Editing a minibinder against UMP-CMP kinase

Target, UMP-CMP kinase from Pentapetalae: MGSVEATNKDANGSPAEKNPTVVFVLGGPGSGKGTQCANIVDNFKFTHLSAGDLLRAEIKSGSENGTMIQNMIKEGKIVPSEVTIKLLQKAMKESGNDKFLIDGFPRNEENRAAFEKVTGIEPAFVLYFDCPEEEMERRLLSRNQGREDDNIETIRKRFKVFLESSLPVINYYDAKGKVRKINAARSVEEVFETVKGIFGSKNEKVISVSIACSVVSHFVIT

Starting design, an 89-residue minibinder: MTLVERFLASRFNPEFEALLDRYAPRFREAARLNSDELKDYEYDAFEADLYFLKRAFAQRNGLDEDEYRELRRQFASFKREIFRIAESR

Here is the predicted structure of the unmutated complex.
């Protein structure tokens, strides 16, 4: 009965649209989140979308958006959320995948709210790489090239900016039980063992919740 | 010969050189734009790619756990120099 394409279209809903799985990846500079994103891609068939990569590619393309983005960054202005969200949507559409790690976005509450409003997508969870300030400072100082922007004072300011902008996003999703907080001070291999436990298809561990009696503030451990 | 010297003498040296060439313009652009946020992103991305290159070397050469830990320690002791080299290309 090829009954009808109209009936099948309605029954199928949006044959061209997917309901993607989105994971936001948050962590300060030097937290190791980039390495873990690559580990996840290698093991779980996610597509890694980095806001930084998308912005750079747009700048390099020479498009009007790329020129605007470049000028805003040079002037210290904030790139509008809509610009970054459009780049993310384009990348998701072009990837052919329906599972995404979004890294470097959202960076603040305005980004978070705009993403949900524009895309209608709520993340499956937020992966938060929590690195203590002292360890992050040590990691960033080990990159020091004698440049002024790599001194301890500058590093502390960057850490504070990350916390002030990103904690509201983390707190928003934590209130929904959607934050998976990871101790990023451990080795890459130890951190990835925790990550593997989180990304296992059925591996939300009840034990992590039980152990954390104060529950809302503890991270998932597997 | 140190494990870093073995790495640089191996088939992974061309891949390491390619990695430096890929990131050098990215580091320069971040500096030109005077963006700490972009610099932090580029450095994190470079460390991630370098990590996987070291991991691949360790796997291909059958390094045991102690040898792999030592490889990582040796690379960590030269981290500043590695970043300096990458930025100067």
């Amino acid at each position: 009965m090829g009954s009808v394409e109209a009936t099948n279209k309605d029954a199928n809903g949006s044959p061209a649209e997917k309901n993607p799985t989105v994971v936001f990846v948050l962590g300060g500079p030097g937290s190791g989140k980039g390495t873990q994103c690559a580990n996840i891609v290698d093991n779980f068939k996610f597509t890694h979308l980095s806001a930084g990569d998308l912005l750079r590619a747009e700048i390099k393309s020479g498009s009007e958006n790329g020129t605007m983005i470049q000028n805003m960054i040079k002037e210290g202005k904030i790139v509008p959320s809509e610009v970054t969200i459009k780049l993310l949507q384009k990348a998701m559409k072009e990837s052919g995948n329906d599972k995404f790690l979004i890294d470097g976005f959202p960076r603040n509450e305005e980004n978070r709210a705009a993403f949900e409003k524009v895309t209608g997508i709520e993340p499956a969870f937020v992966l938060y790489f929590d690195c203590p300030e002292e360890e992050m400072e040590r990691r960033l100082l080990s990159r020091n090239q004698g440049r002024e922007d790599d001194n301890i004072e500058t590093i502390r300011k960057r850490f504070k900016v990350f916390l002030e902008s990103s904690l509201p996003v983390i707190n928003y999703y934590d209130a929904k039980g959607k934050v998976r907080k990871i101790n990023a001070a451990r080795s890459v291999e130890e951190v990835f063992e925790t990550v593997k436990g989180i990304f296992g298809s059925k591996n939300e561990k009840v034990i992590s919740v039980s152990i954390a009696c104060s529950v809302v503030s503890h991270f998932v451990i597997t | 010969m140190t494990l870093v010297e073995r790495f640089l003498a191996s088939r992974f040296n061309p891949e390491f050189e390619a990695l430096l060439d890929r990131y050098a313009p990215r580091f320069r652009e971040a500096a030109r734009l005077n963006s700490d946020e972009l610099k932090d992103y580029e450095y994190d991305a470079f460390e991630a790619d370098l990590y996987f290159l070291k991991r691949a070397f360790a796997q291909r050469n059958g390094l045991d756990e102690d040898e792999y830990r030592e490889l990582r320690r040796q690379f960590a002791s030269f981290k500043r120099e590695i970043f300096r080299i990458a930025e100067s290309r």

The site on the target is rich in arginine, with Arg56, Arg143 and Arg158 in helices and Arg107 and Arg147 in loops. It also includes a helical stretch from Lys33 to Asp42, the neighboring residues Ser50, Gly52 and Asp53, and a patch at Val188 and Glu189. The binder meets it with helices 2, 3 and 4. All structures and binding outcomes below come from computational prediction, and none is a measurement. Each round edits the current lead, initially the starting design, and is compared with it.

Round 1. The helix 3 edit p.Asn61Phe is predicted to leave binding essentially unchanged. Neither asparagine nor phenylalanine makes a lasting contact with the target here, so the new ring probably has nothing to act on. The edit is not kept.

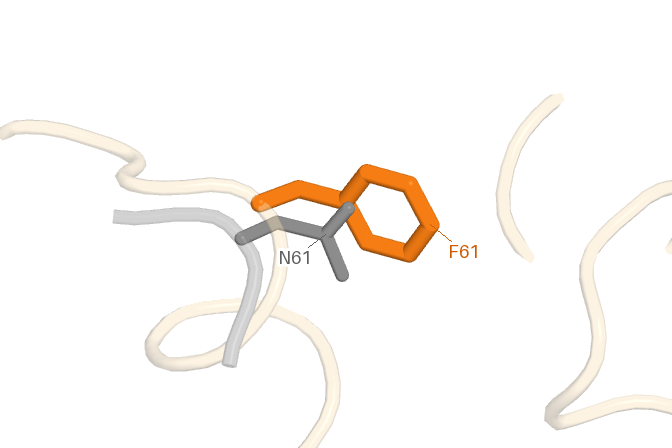
Binder edit p.Asn61Phe, with no target residue near enough to draw; close-ups show the old side chain in gray, the new one in orange and target residues in blue. Only one of the repeated predictions is pictured each time, with dashes for its possible hydrogen bonds; the text follows the consensus of the predictions, so the two can differ.

Round 2. In helix 3, p.Asp40Ala is predicted to destabilize the complex greatly. The aspartate rests against target Pro29 and forms a salt bridge with target Arg158, while the variant yields no reliable binding pose. Alanine has neither charge nor reach, which suggests that this basic pocket needs an acidic partner. Asp40 stays.

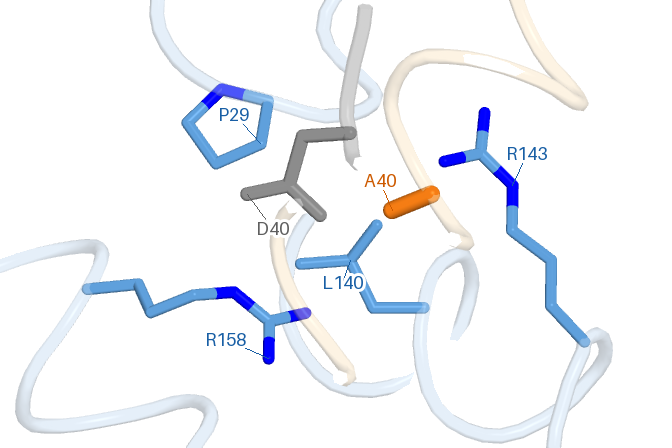
Binder edit p.Asp40Ala, overlaid on the lead's pose, with target Pro29, Arg143 and Arg158.

Round 3. The edit p.Arg72Trp, in helix 4, is computed to be highly unfavorable. The arginine pairs with target Glu189, and with tryptophan the binder cannot be placed with confidence. A bulky, neutral ring cannot replace that salt bridge, the likely reason for the loss. The edit is dropped.

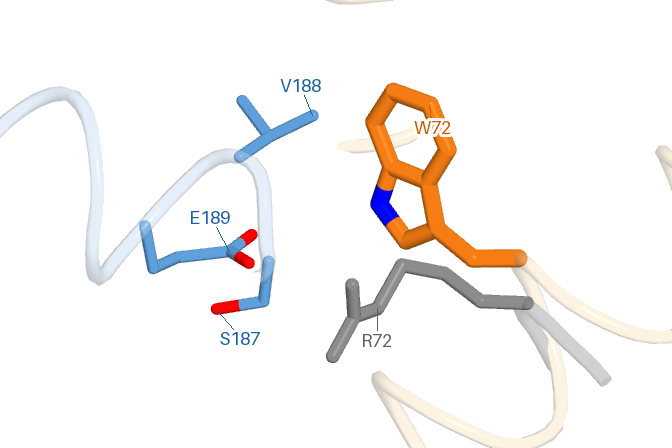
Binder edit p.Arg72Trp, overlaid on the lead's pose, with target Ser187, Val188 and Glu189.

Round 4. Also in helix 4, p.Arg84Ile is predicted to impair binding. The arginine only grazes target Gln145, yet the isoleucine variant has no dependable pose. So slight a contact does not explain the result. The starting design remains the current lead.

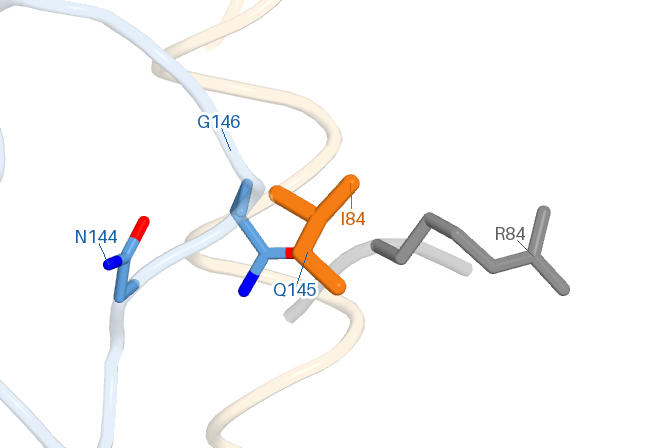
Binder edit p.Arg84Ile, overlaid on the lead's pose, with target Asn144, Gln145 and Gly146.

Round 5. The helix 4 edit p.Arg72Lys is predicted to stabilize the complex greatly. Lysine preserves the salt bridge with target Glu189. Binder Tyr51 now also packs against that glutamate, and binder Arg32 gains a hydrogen bond to target Gln70. Together with the tryptophan result, this suggests that the position needs a positive charge, and that the slimmer lysine lets its neighbors settle more closely. This variant becomes the current lead.

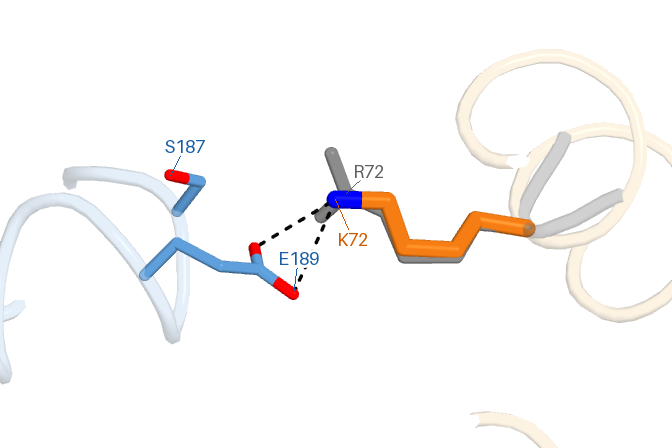
Binder edit p.Arg72Lys with target Ser187 and Glu189.

Round 6. Adding a hydroxyl in helix 4 with p.Phe83Tyr is computed to be unfavorable. Both rings lie against target Arg143, and the hydroxyl finds no hydrogen bond. Although binder Lys39 gains a salt bridge to target Asp149, binder Arg32, Asp40 and Tyr41 lose contacts with target Gln70, Pro29 and Ser50, respectively. The extra group may nudge the interface out of alignment. Phe83 stays.

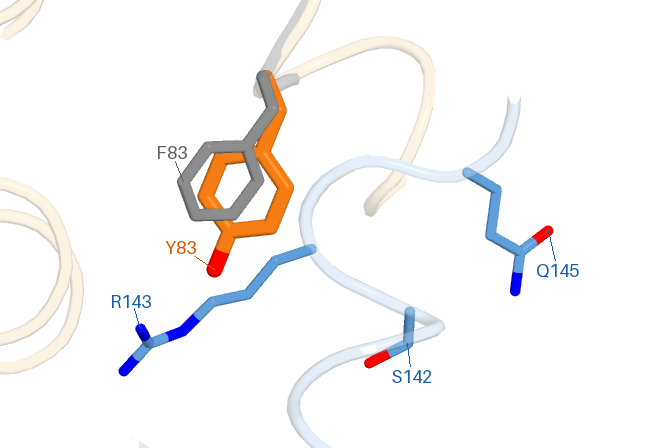
Binder edit p.Phe83Tyr with target Ser142, Arg143 and Gln145.

Round 7. With p.Tyr51Leu in helix 3, binding is predicted to be severely impaired. The tyrosine packs against target Thr35, Val188 and Glu189 and hydrogen-bonds to the last of these. The leucine variant has no trustworthy pose. Leucine is hydrophobic but lacks both the broad ring and the hydroxyl, and this round cannot say which matters more. The edit is discarded.

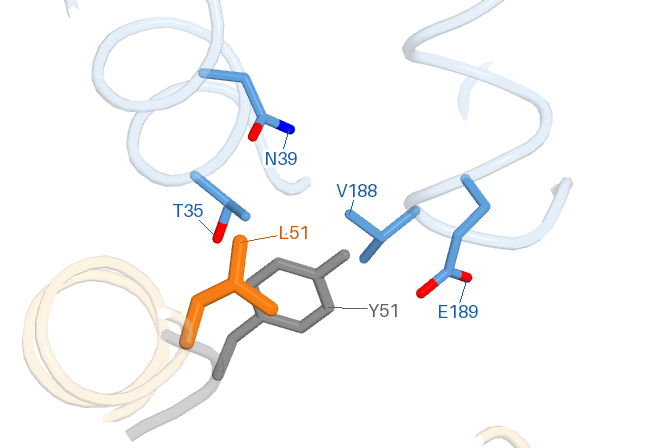
Binder edit p.Tyr51Leu, overlaid on the lead's pose, with target Thr35, Asn39, Val188 and Glu189.

Round 8. The helix 3 edit p.Tyr43Gln is predicted to destabilize the complex. Glutamine still lies against target Arg143, as tyrosine does, while the hydrogen bond to target Gln70 passes from binder Arg32 to binder Glu29. An aromatic face probably supports the arginine better than a flexible amide can. Tyr43 is retained.

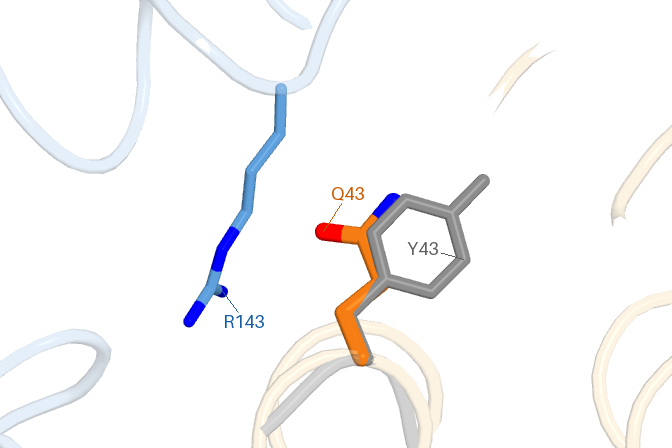
Binder edit p.Tyr43Gln with target Arg143.

Round 9. Removing a charge from helix 3 with p.Glu37Gln is predicted to impair binding. The glutamate's packing and salt bridge with target Arg107 give way to a hydrogen bond alone. Binder Arg32 also releases target Gln70, and binder Phe52 leaves target Thr35. Since the two side chains are nearly the same size, the missing charge is the likely cause. The current lead stands.

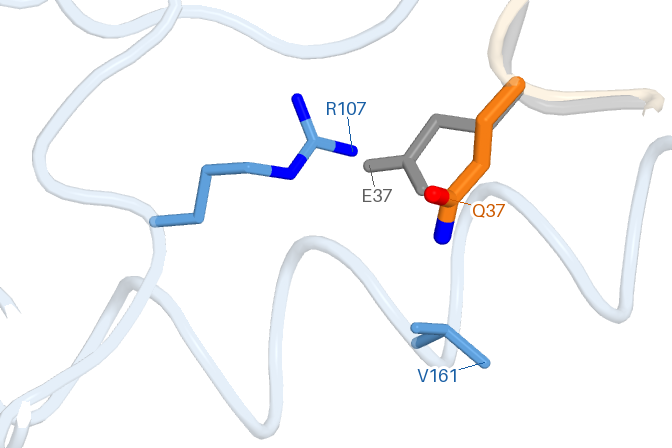
Binder edit p.Glu37Gln with target Arg107 and Val161.

Round 10. The helix 2 charge reversal p.Arg26Glu is computed to be strongly unfavorable. The arginine lies against target Arg56, despite their like charges, and forms a salt bridge with target Asp53. Glutamate might seem a better match for that arginine, but no convincing pose emerges. Losing the bridge and bringing an acid near target Asp53 may outweigh any attraction. The edit is not kept.

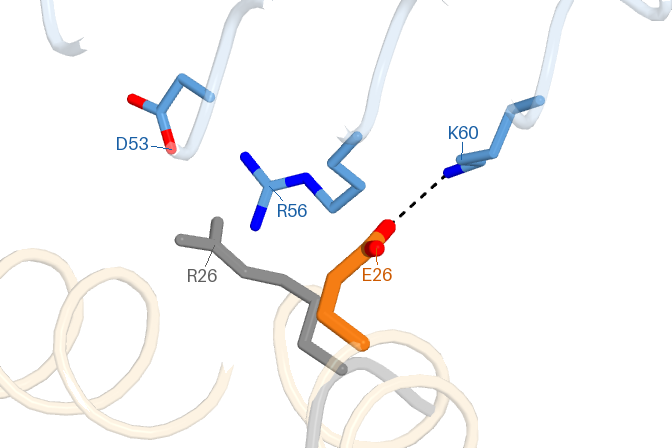
Binder edit p.Arg26Glu with target Asp53, Arg56 and Lys60.

Round 11. For p.Ala48Arg in helix 3, the prediction is a large destabilization of the complex. Alanine sits against target Thr35, whereas arginine also presses on target Gly34 and Ala38, and the binder shifts. Binder Tyr41 trades target Ser50 for Gly104, and binder Arg32 loses target Gln70. More contact at the edited position is no benefit here, apparently because the space fits only a small side chain. Ala48 stays.

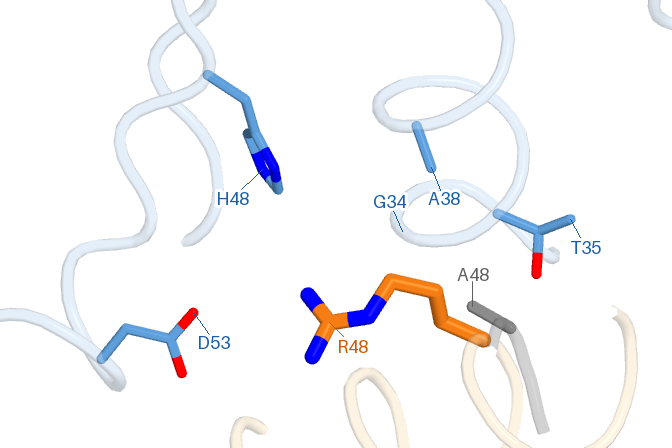
Binder edit p.Ala48Arg with target Gly34, Thr35, Ala38 and Asp53.

Round 12. The helix 2 edit p.Arg26Tyr is predicted to impair binding severely. Tyrosine packs against target Arg56 and hydrogen-bonds to it, but the salt bridge to target Asp53 is gone, as is the bond from binder Arg32 to target Gln70. Both replacements at binder position 26 remove the like-charge pairing and still fare badly, which points to the bridge as the more important interaction. Arg26 is retained.

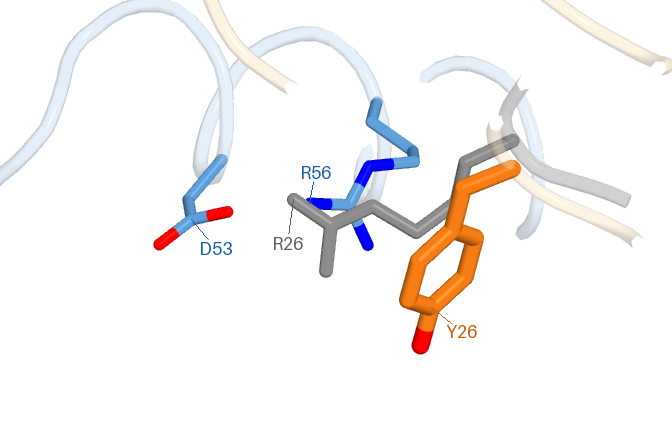
Binder edit p.Arg26Tyr with target Asp53 and Arg56.

Round 13. Shortening a helix 3 side chain with p.Glu47Asp is computed to be highly unfavorable. The glutamate forms a salt bridge with target Arg143, and the aspartate variant cannot be positioned reliably. The charge is the same, so the loss of one methylene probably leaves the carboxylate short of its partner. The edit is dropped.

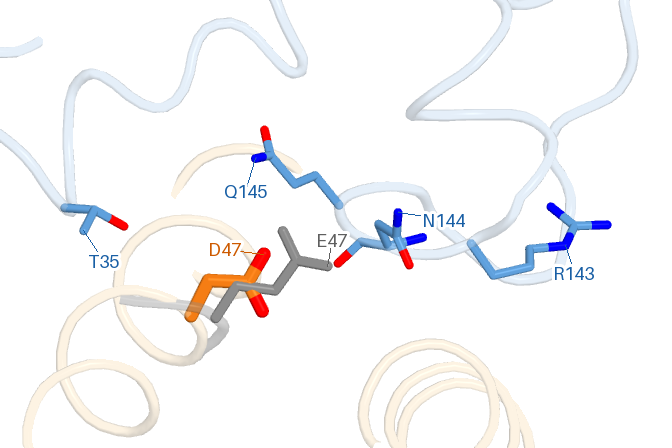
Binder edit p.Glu47Asp with target Thr35, Arg143, Asn144 and Gln145.

Round 14. In helix 4, p.Glu87Leu is computed to be about neutral. In the current lead, the glutamate only brushes target Gln145. Leucine packs against that residue, and binder Lys39 gains a salt bridge with target Asp149, but these bring no clear benefit. The position seems peripheral, and Glu87 stays.

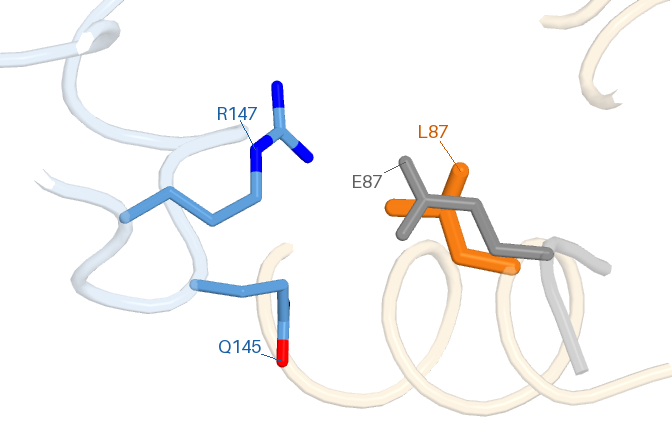
Binder edit p.Glu87Leu with target Gln145 and Arg147.

Round 15. The helix 3 edit p.Phe52Ser is predicted to destabilize the complex. Phenylalanine covers target Thr35, Ala38 and Asn39, while serine hardly reaches Ala38. The binder shifts, bringing its Tyr51 onto target Asn39 but breaking the hydrogen bonds from its Tyr41 and Arg32 to target Asp53 and Gln70. The ring probably braces the binder against this target helix. The edit is set aside.

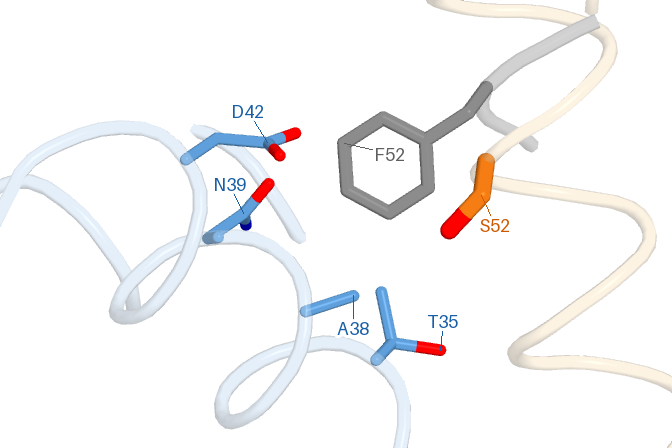
Binder edit p.Phe52Ser with target Thr35, Ala38, Asn39 and Asp42.

Round 16. With p.Arg80Phe in helix 4, the complex is predicted to be greatly destabilized. The arginine lies along target Ser142 and Asn144 and hydrogen-bonds to the backbone of the latter. The variant has no credible pose. A rigid ring without hydrogen-bond donors seems poorly suited to this polar stretch. Arg80 stays.

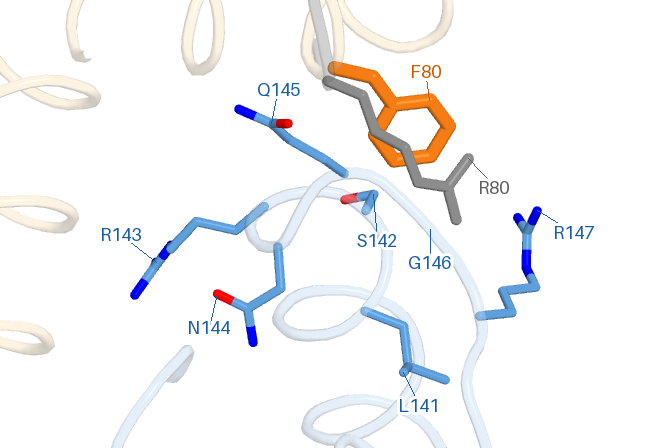
Binder edit p.Arg80Phe with target residues Leu141 through Arg147.

Round 17. The helix 3 edit p.Tyr41Asn is predicted to improve binding. Asparagine keeps the tyrosine's hydrogen bonds to target Ser50 and Asp53 and its packing on Gly52, with much less bulk. Binder Leu38 now reaches target Gly52, and binder Asp44 gains a salt bridge with target Lys33, although packing on target Pro29, Ile73 and Arg158 is lost. The compact amide may let helix 3 sit more snugly. This variant, which also carries Lys72, becomes the current lead.

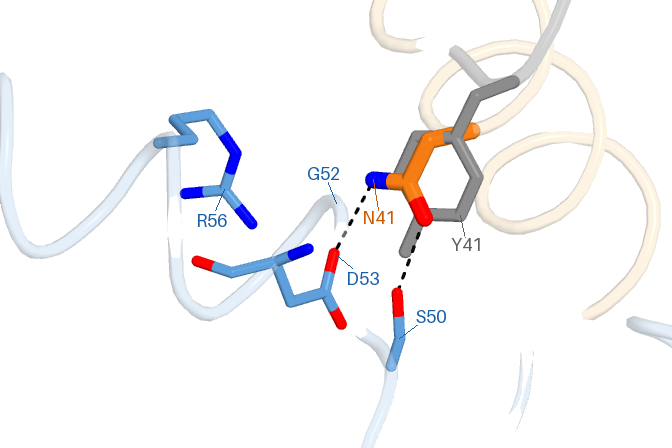
Binder edit p.Tyr41Asn with target Ser50, Gly52, Asp53 and Arg56.

Round 18. Removing a hydroxyl from helix 4 with p.Tyr68Phe is predicted to make little difference to binding. The ring still packs against target Glu189, but its hydrogen bond is lost. That bond may be dispensable because binder Tyr51 and Lys72 also engage the glutamate. The edit is not carried forward.

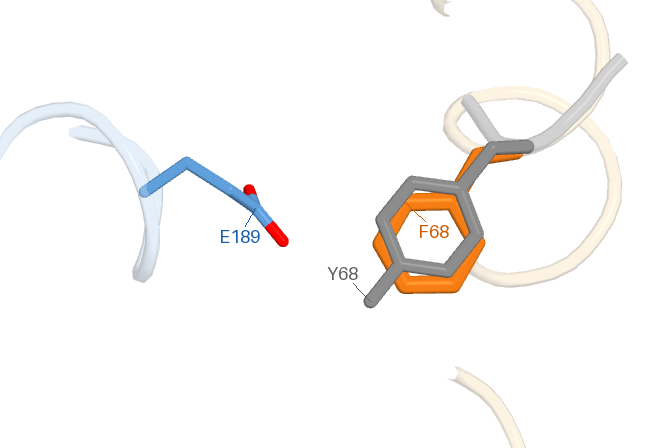
Binder edit p.Tyr68Phe with target Glu189.

The best design overall is that of round 17, combining p.Arg72Lys and p.Tyr41Asn. It is predicted to bind far better than the starting design, and its interface is modelled with confidence.

Final design: MTLVERFLASRFNPEFEALLDRYAPRFREAARLNSDELKDNEYDAFEADLYFLKRAFAQRNGLDEDEYRELKRQFASFKREIFRIAESR

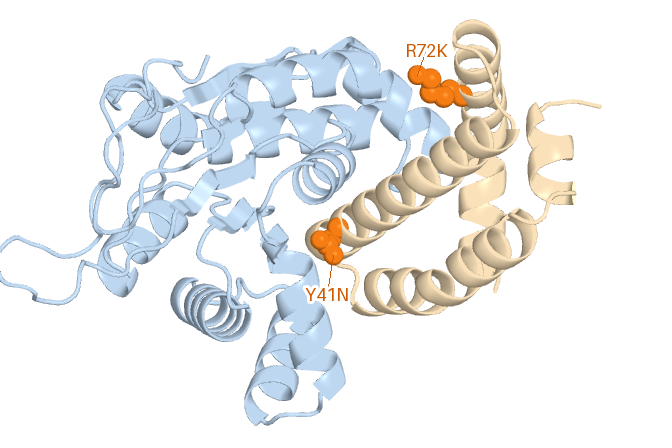
The whole final complex, with the target in pale blue, the binder in pale orange and the side chains that differ from the start as orange spheres.

For this target, the predictions favor a binder whose helix 3 presents acids to the target's arginines: Glu37 toward Arg107, Asp40 toward Arg158 and Arg143, and a full-length Glu47 toward Arg143. Binder Tyr43 and Phe83 add aromatic packing on target Arg143. The target's acids call for positive partners, with binder Arg26 at Asp53 and binder Lys72, preferred over arginine, at Glu189.

Against the target helix bearing Thr35, the predictions favor a small Ala48 beside the large rings of Tyr51 and Phe52 on the binder. Polar spots suit hydrogen-bonding side chains, with binder Asn41 at target Ser50 and Asp53, and binder Arg80 along target Ser142 to Gln145. The bond from binder Arg32 to target Gln70 accompanies the better designs, though no edit tests it directly. Binder positions 61 and 87 and the hydroxyl of Tyr68 appear tolerant of the changes tried.

The predictions argue against neutralizing or shortening the key binder acids, removing the positive charge at 26 or 72, crowding position 48, stripping the rings from 43, 51 or 52, adding a hydroxyl at 83, or putting hydrophobic residues in place of the arginines at 80 and 84.